# Substitutions in an antibody Fv against twinfilin-1

The target is the ADF-H domain of Saccharomyces cerevisiae twinfilin-1: PLSLTFRVNSEKPINEILDSEGKNLIIFQIDPSNETIQIVQSDTCPSVDELYIDLPGPSYTIFRQGDSSFFIYSCPSGSKVKDRMIYASNKNGFINYLKNDQKIAFSKVVEIGDFVELDKSLLMATNK

The starting Fv, numbered sequentially along each chain, is: VH: QVQLQESGPGLVKPSETLSLTCTVSGFSVSFFYWHWVRQAPGKGLEWLGVIEGSGKTKYNTPFTSRLTISVDTSKNQFSLKLSSVTAADTAVYYCARSVMKAFDHWGQGTLVTVSS VL: EIVLTQSPDFQSVTPKEKVTITCRASQSVRKLLHWYQQKPDQSPKLLIKHASTLQSGIPSRFSGSGSGTDFTLTINSLEAEDAATYYCQQTYSSPLTFGQGTKLEIK

Here is the predicted structure of the unmutated complex.
């Protein structure tokens, strides 16, 4: 289904973090025990060269550089099947929540396996 | 907010097993990589190993035969056992979290003395 | 194993001076080199990550530069509370390693 199965649990509105605090990187993970999507890291990342989505399980990431906004779904090779399924089924619902509720639109949605598989030239090429 | 706290006995006899636990609050241990680092008195920092929530580990080479790192997701803890200790294992032991490859949160450290 | 060699081992400095500490890696670590501050009886504190990115909450007088094998931590206008031991760390390749440390003292 397109609806969000897990509630988003964030201390601050996500658009406030991006707009008011000057952060350009937010990493989210699903916590199945509490049935939430939550922020696990927010930061200022100077360029795609310093973008290290180095987590043991799947994650969603917002990354802004210049006028471009990216949604990155990371699914590391060691991820449990159950976790892969949970993240895959909630991805579109979370993107819709970010767009409709938080007014955060993306120039591209990118899926990667491990962070070493990230094609940084592909991220830069999405500026069209 | 993530906080880490080491606990365990401060004195261990030679040849016995050093056992420490790191209690994590503010976030689930399942989400990140968790490390043990030690520092002998007056010396530098030495990385011991890492664990992730699944239980998968990697150890620094000199410790592969003596070190076990484990995780208990129900208690939100990860632990260290170092067997057959000697005086050379006397150190302050730190637990730490890594995010984006950097160690951004550290416990306060606990001194373990190996002495007969 | 990647060896990190810091220079100097020890430096006695006057407040408000500029301090430069170097870290040289035995092989490239790209930008996966981080700097930590450790005050007496305290745990290490992350200052600079990824060679040059200032950690949130760290004063702007701290900066880092470098890539590959040669890295520098700079403290512009040293303050008394900056007396500490400073460590570089690489996380490019296992085993993760630290430099031997640089101790800064106030004259």
């Amino acid at each position: 289904p397109l609806s969000l199965t897990f509630r988003v649990n964030s201390e601050k509105p996500i658009n406030e973090i991006l707009d008011s605090e000057g952060k350009n990187l937010i990493i989210f993970q699903i916590d199945p025990s509490n049935e939430t999507i939550q922020i696990v890291q927010s930061d200022t990342c100077p360029s795609v060269d310093e973008l290290y989505i180095d987590l043991p399980g799947p994650s969603y990431t917002i990354f802004r550089q210049g006028d471009s906004s990216f949604f990155i779904y990371s699914c590391p090779s060691g991820s449990k099947v159950k976790d892969r399924m949970i993240y895959a089924s909630n991805k579109n619902g979370f993107i819709n929540y970010l767009k409709n509720d938080q007014k955060i639109a993306f120039s591209k949605v990118v899926e990667i396996g491990d962070f070493v598989e990230l094609d940084k030239s592909l991220l830069m090429a999405t500026n069209k | 907010q993530v906080q880490l706290q080491e606990s365990g006995p401060g004195l261990v006899k030679p040849s016995e097993t050093l056992s420490l636990t790191c209690t994590v609050s503010g976030f689930s241990v399942s989400f990140f990589y968790w490390h043990w680092v030690r520092q002998a008195p007056g010396k530098g920092l030495e990385w011991l190993g890492v664990i992730e929530g699944s239980g998968k580990t990697k150890y620094n080479t000199p410790f592969t035969s003596r070190l076990t790192i484990s995780v208990d997701t129900s208690k939100n803890q990860f632990s260290l056992k170092l067997s057959s200790v000697t005086a050379a294992d006397t150190a302050v032991y730190y637990c730490a979290r890594s995010v984006m490859k950097a160690f951004d949160h550290w416990g306060q450290g606990t001194l373990v003395t190996v002495s007969s | 194993e990647i060896v990190l060699t810091q220079s100097p081992d020890f430096q006695s400095v006057t407040p408000k001076e500029k301090v430069t500490i170097t870290c040289r890696a035995s092989q490239s670590v790209r930008k996966l080199l981080h700097w930590y501050q450790q005050k007496p009886d305290q745990s290490p504190k992350l200052l600079i990550k990824h060679a040059s990115t200032l950690q949130s909450g760290i004063p702007s007088r701290f900066s880092g530069s470098g890539s590959g094998t040669d890295f520098t931590l700079t403290i512009n206008s040293l303050e008394a509370e900056d007396a500490a031991t400073y460590y570089c760390q690489q996380t490019y390749s296992s085993p993760l390693t630290f430099g031997q440390g640089t101790k800064l003292e106030i004259k």

All structures and binding effects here, however plausible, are computed predictions rather than measurements.

1. What does VH p.Glu52Phe do to a CDR-H2 position that rests against target Pro56? The predicted effect is strongly negative. The variant cannot be placed reliably on the target, so there are no new contacts to read. A rigid aromatic ring may be too bulky here.

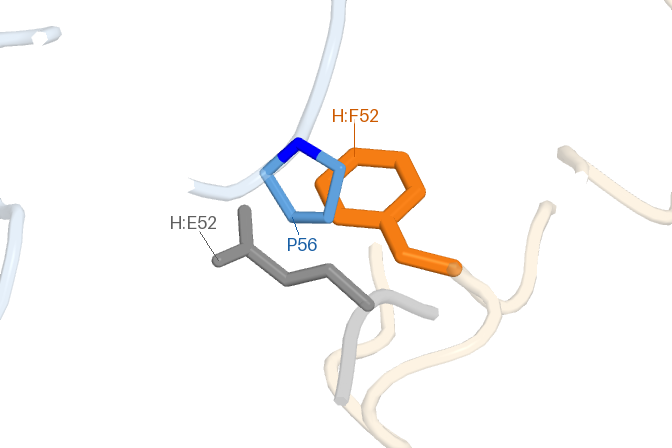
VH p.Glu52Phe beside target Pro56, with the old side chain gray, the new one orange and the target blue. Only one of the repeated predictions is pictured each time, with dashes for its possible hydrogen bonds; a bond that most other predictions lack is treated as absent in the text.

2. What about VH p.Phe31Leu/p.Met100Tyr? In CDR-H1, VH Phe31 touches target Gln29, Ile30 and Asp31, while VH Met100 in CDR-H3 lies against target Leu25, Ile27 and Tyr52. The pair badly underperforms the parent, the best design so far, in silico. No dependable complex emerges, and either substitution could be responsible.

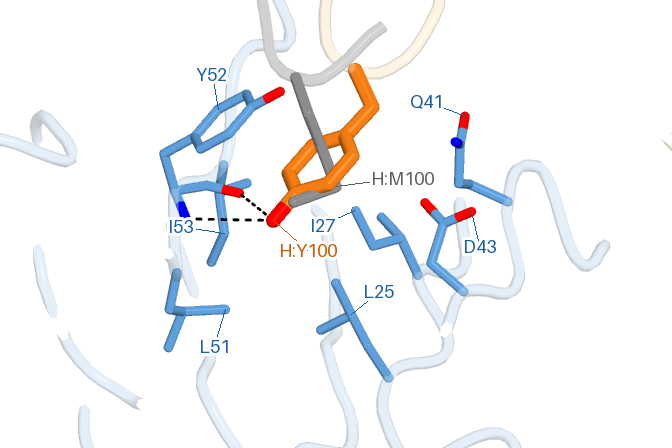
VH p.Met100Tyr among target residues including Leu25, Ile27 and Tyr52.

3. How does VH p.Met100Ile fare alone, at that same patch of target Leu25, Ile27 and Tyr52? It is a far poorer predicted binder, with no trustworthy binding geometry. Isoleucine is hydrophobic too, but shorter and branched near the backbone, which suggests that reach and flexibility matter.

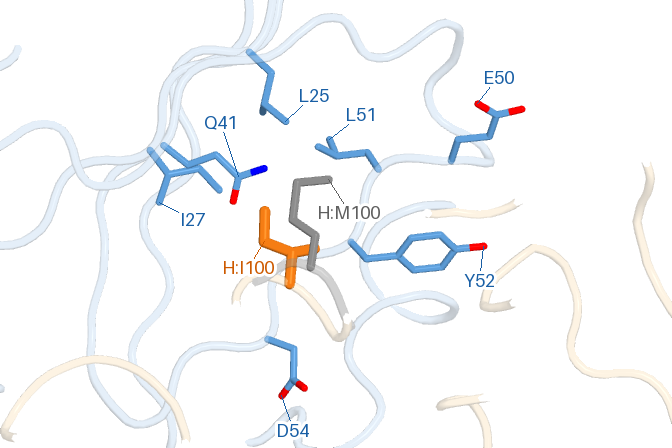
VH p.Met100Ile with nearby target residues including Leu25, Ile27 and Tyr52.

4. What follows from VH p.Ser30Ile/VL p.Lys49His? VH Ser30 grazes target Pro56, and the framework residue VL Lys49 forms a salt bridge with target Asp43. The predicted effect is neutral. The isoleucine only brushes the target, while the histidine hydrogen-bonds to the same aspartate, perhaps standing in for the bridge.

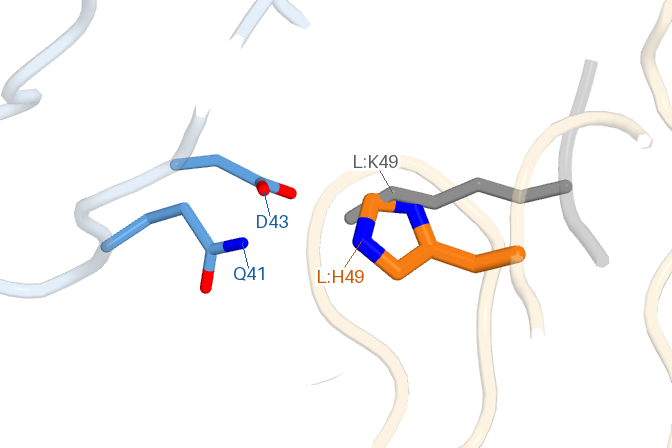
VL p.Lys49His beside target Gln41 and Asp43.

5. Does VH p.Tyr33Trp/VL p.Arg30Asp make a difference? VH Tyr33 covers target Asp54, Leu55 and Pro56, whereas VL Arg30 has no lasting contact. The variant roughly matches the parent in silico. The tryptophan keeps only target Pro56, and the aspartate skims target Tyr52. Gains elsewhere, including a hydrogen bond from VH Arg97 to target Gln41, may offset the lost packing.

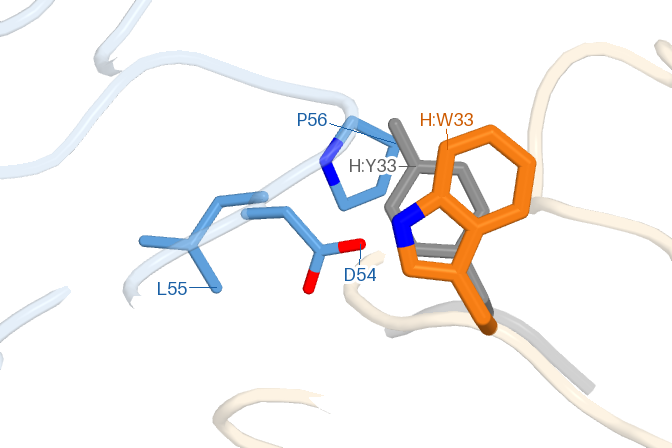
VH p.Tyr33Trp with target Asp54, Leu55 and Pro56.

6. What happens with VH p.Glu52Ser/p.Lys101Leu, replacing the neighbour of target Pro56 and the CDR-H3 lysine that salt-bridges target Asp54? Predicted binding is about unchanged. The Fv shifts, and the serine touches target Pro56 and Met124. The leucine meets target Tyr52, Asp54, Leu122 and Leu123, with a backbone hydrogen bond to that aspartate. This packing may compensate for the missing charge pair.

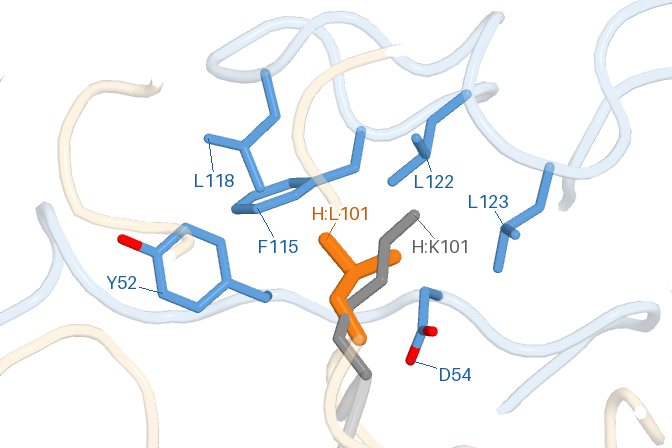
VH p.Lys101Leu among target residues including Tyr52, Asp54, Leu122 and Leu123.

7. How does VH p.Gly55Glu play out, at a CDR-H2 position with no stable target contact? It is slightly inferior by the score. The glutamate finds no partner either. VH Tyr33 gains target Phe115, but the salt bridges from VH Lys101 to target Asp54 and VL Lys31 to target Glu50 disappear, so any cost appears indirect.

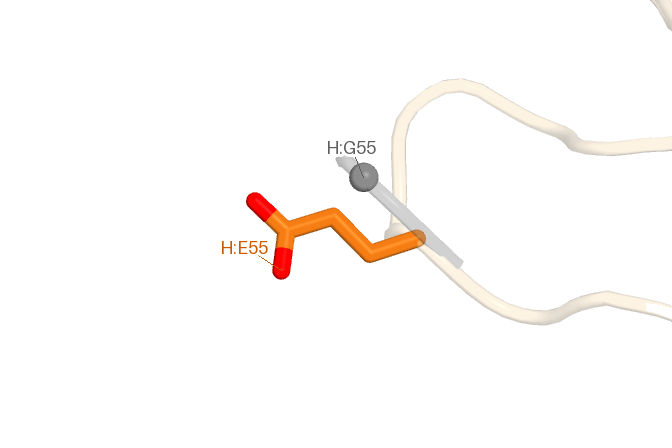
VH p.Gly55Glu, with no target residue near enough to draw.

8. And VH p.Gly55Glu/VL p.Tyr92His, which also changes a CDR-L3 tyrosine lacking any regular contact? This pair is level with the parent by the score. Neither new residue engages the target. Target Tyr52 trades packing with VH Met100 and VL His50 for a hydrogen bond from VL Arg30, but the contacts do not clearly explain the difference from trial 7.

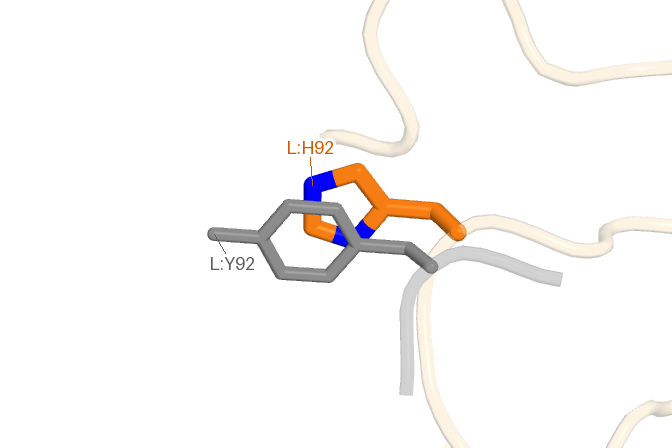
VL p.Tyr92His, with no target residue within drawing range.

9. What comes of VH p.Ser98Thr/p.Met100Arg in CDR-H3? The serine has no persistent contact, and the methionine sits on target Leu25, Ile27 and Tyr52. The variant is a far better predicted binder and becomes the parent. The arginine keeps that packing, salt-bridges target Asp43, and hydrogen-bonds to target Gln41 and the backbone of target Glu50 and Leu51. Its flexible stem plausibly mimics methionine while its charged tip reaches polar partners. The threonine makes no steady contact but could influence the loop's shape, so neither substitution can take sole credit.

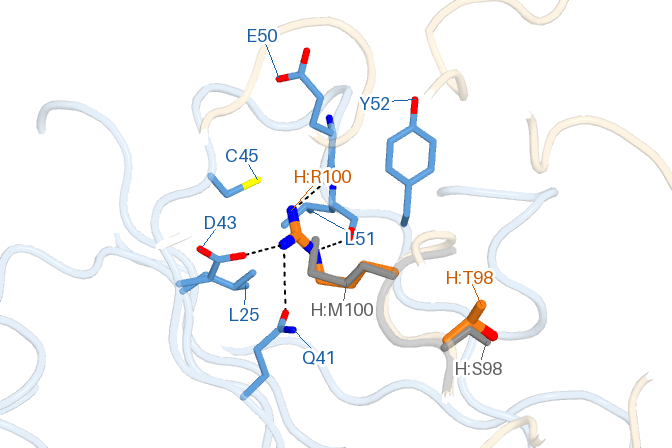
VH p.Ser98Thr/p.Met100Arg with target residues including Gln41, Asp43, Glu50 and Leu51.

10. Where does VH p.Glu52Leu lead, back beside target Pro56? The predicted effect is negligible. Leucine retains the proline contact, although some packing is lost elsewhere. Together with the serine and phenylalanine variants, this suggests that modest size matters more here than charge.

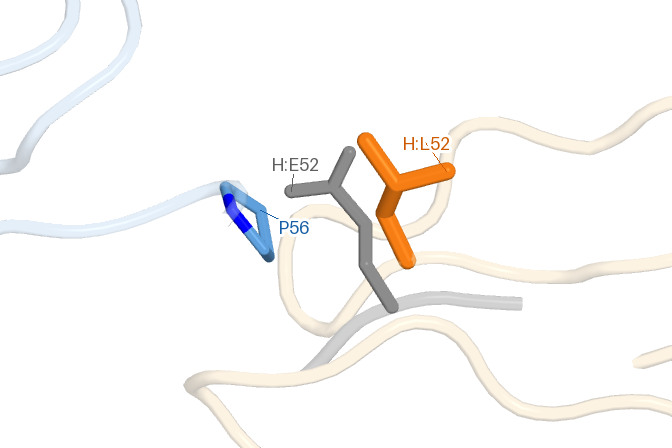
VH p.Glu52Leu next to target Pro56.

11. What is the effect of VH p.Lys101Ala, where the lysine leans on target Tyr52 and salt-bridges target Asp54? The variant underperforms in silico. Alanine makes only a backbone hydrogen bond to the aspartate, the Fv moves, and VH Arg100 loses its bond to target Gln41. Since leucine is tolerated in trial 6, albeit with a second substitution, the cost may come from giving up packing and charge together.

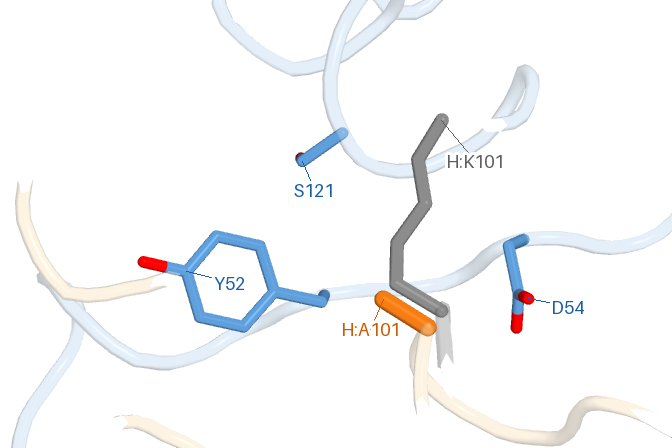
VH p.Lys101Ala with target Tyr52, Asp54 and Ser121.

12. How does VH p.Phe31Gln/VL p.Thr53Trp compare? In this parent VH Phe31 contacts target Gln29, and VL Thr53 in CDR-L2 lightly brushes target Thr44 and Pro46. The result is a near tie in silico. The glutamine hydrogen-bonds to target Gln29 and Gln38, while the tryptophan settles on target Thr44 and Pro46 and bonds to target Glu50. VH Arg100 loses target Ile27 and Gln41, however, possibly cancelling those gains.

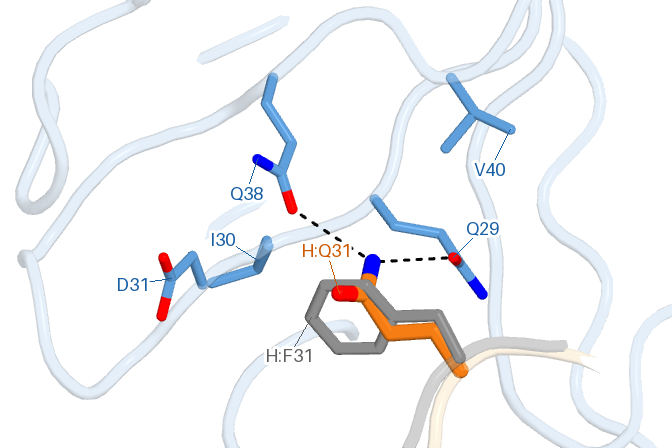
VH p.Phe31Gln facing target Gln29, Ile30, Asp31, Gln38 and Val40.

13. What if that phenylalanine on target Gln29 changes alone, through VH p.Phe31Trp? This design outperforms the parent in silico and replaces it. The tryptophan spans target Gln29, Asp31, Gln38 and Val40. Its larger ring system probably covers this stretch of the target's strands more fully.

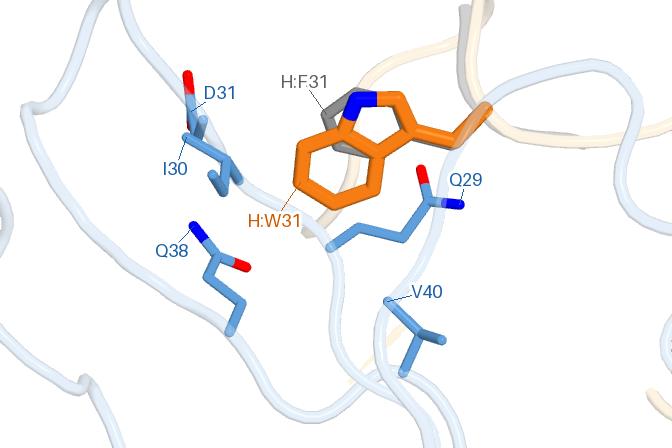
VH p.Phe31Trp facing target Gln29, Ile30, Asp31, Gln38 and Val40.

14. Does VH p.Gly26Thr matter, at a CDR-H1 glycine that just reaches target Gln38? Predicted binding stays much the same. The threonine is equally peripheral, which may be why. New polar contacts appear elsewhere, including a salt bridge from VL Arg30 to target Glu117, without an evident benefit.

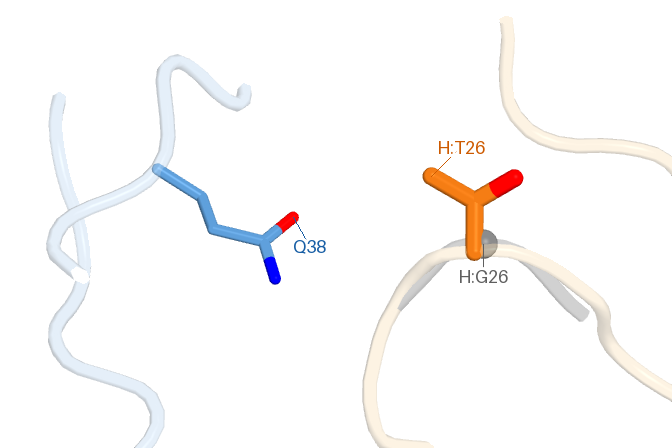
VH p.Gly26Thr near target Gln38.

15. What does VH p.Lys101Arg bring to the lysine's site on target Tyr52 and Asp54? It is on a par with the parent by the score. Arginine preserves both the packing and the salt bridge, so either long, positive side chain seems to serve.

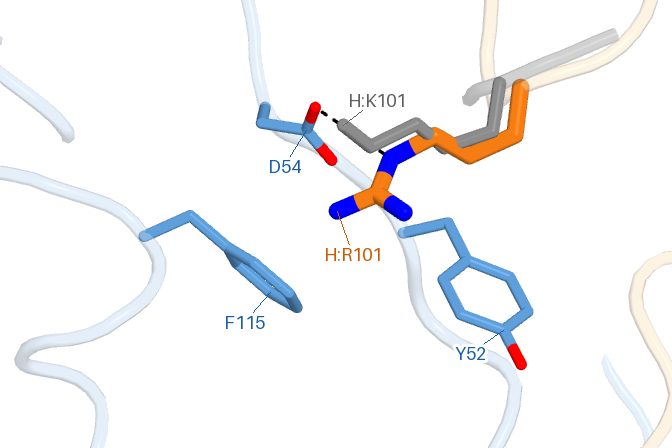
VH p.Lys101Arg with target Tyr52, Asp54 and Phe115.

16. How does VH p.Arg100Met/VL p.Tyr92His turn out? VH Arg100 lies against target Leu25, Ile27, Cys45 and Tyr52 and holds its polar contacts from trial 9, while VL Tyr92 has no settled partner. The predicted effect is slightly positive, and both substitutions are kept. Methionine gives up the polar network and packs against target Leu25, Asp43 and Ile53, and the histidine stays unengaged. New hydrogen bonds may compensate, one from VH Arg97 to target Gln41 and one between the backbones of VH Val99 and target Asp54. The two substitutions' effects cannot be separated, but arginine appears dispensable in this background.

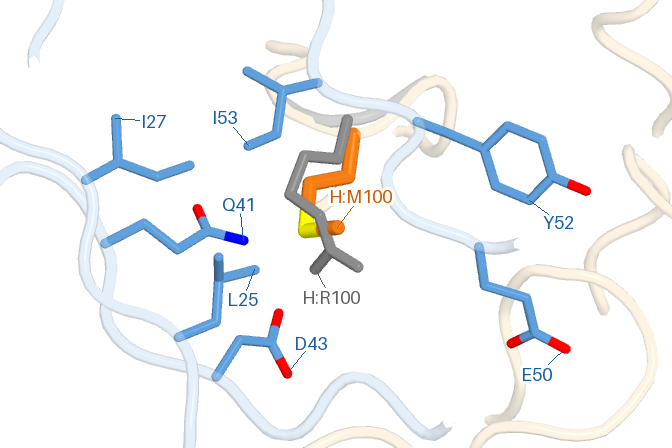
VH p.Arg100Met among target residues including Leu25, Asp43 and Ile53.

The best design comes from trial 16 and is a far better predicted binder than the start, with a confidently modelled interface. Its net changes are VH p.Phe31Trp/VH p.Ser98Thr/VL p.Tyr92His.

Its sequence is: VH: QVQLQESGPGLVKPSETLSLTCTVSGFSVSWFYWHWVRQAPGKGLEWLGVIEGSGKTKYNTPFTSRLTISVDTSKNQFSLKLSSVTAADTAVYYCARTVMKAFDHWGQGTLVTVSS VL: EIVLTQSPDFQSVTPKEKVTITCRASQSVRKLLHWYQQKPDQSPKLLIKHASTLQSGIPSRFSGSGSGTDFTLTINSLEAEDAATYYCQQTHSSPLTFGQGTKLEIK

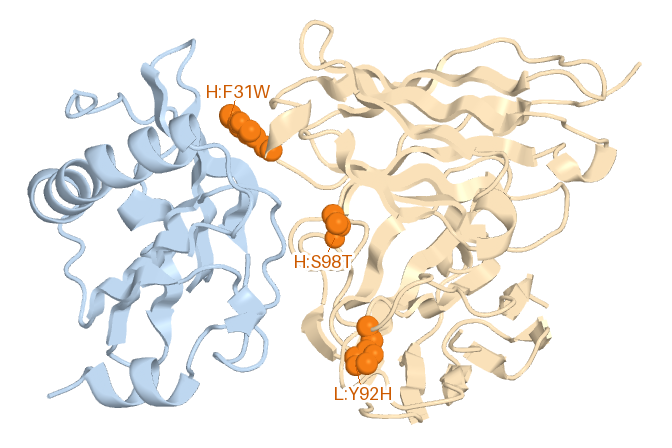
The final complex, with the target pale blue, the binder pale orange and side chains that differ from the start as orange spheres.

For this target, the predictions favor an aromatic CDR-H1. Tryptophan at VH 31, lying across target Gln29, Asp31, Gln38 and Val40, is the one gain traced to a single substitution. Around it, VH Phe27, Phe32 and Tyr33 cover target Ile39, Val40 and the loop from Asp54 to Pro56.

In CDR-H3, they favor a long, flexible methionine or arginine at VH 100 against target Leu25, and lysine or arginine at VH 101 to meet target Tyr52 and Asp54. Threonine at VH 98 accompanies every improved design, though it is never tested alone. On the other chain, VL Lys31 and Lys49 pair with target Glu50 and Asp43, while VL Leu32 and His50 rest on target Tyr52.

The predictions argue against isoleucine at VH 100, phenylalanine at VH 52, alanine at VH 101, and the combination of VH Leu31 with VH Tyr100. Extra contacts alone are an unreliable guide, since several variants gain them with no improvement in predicted binding.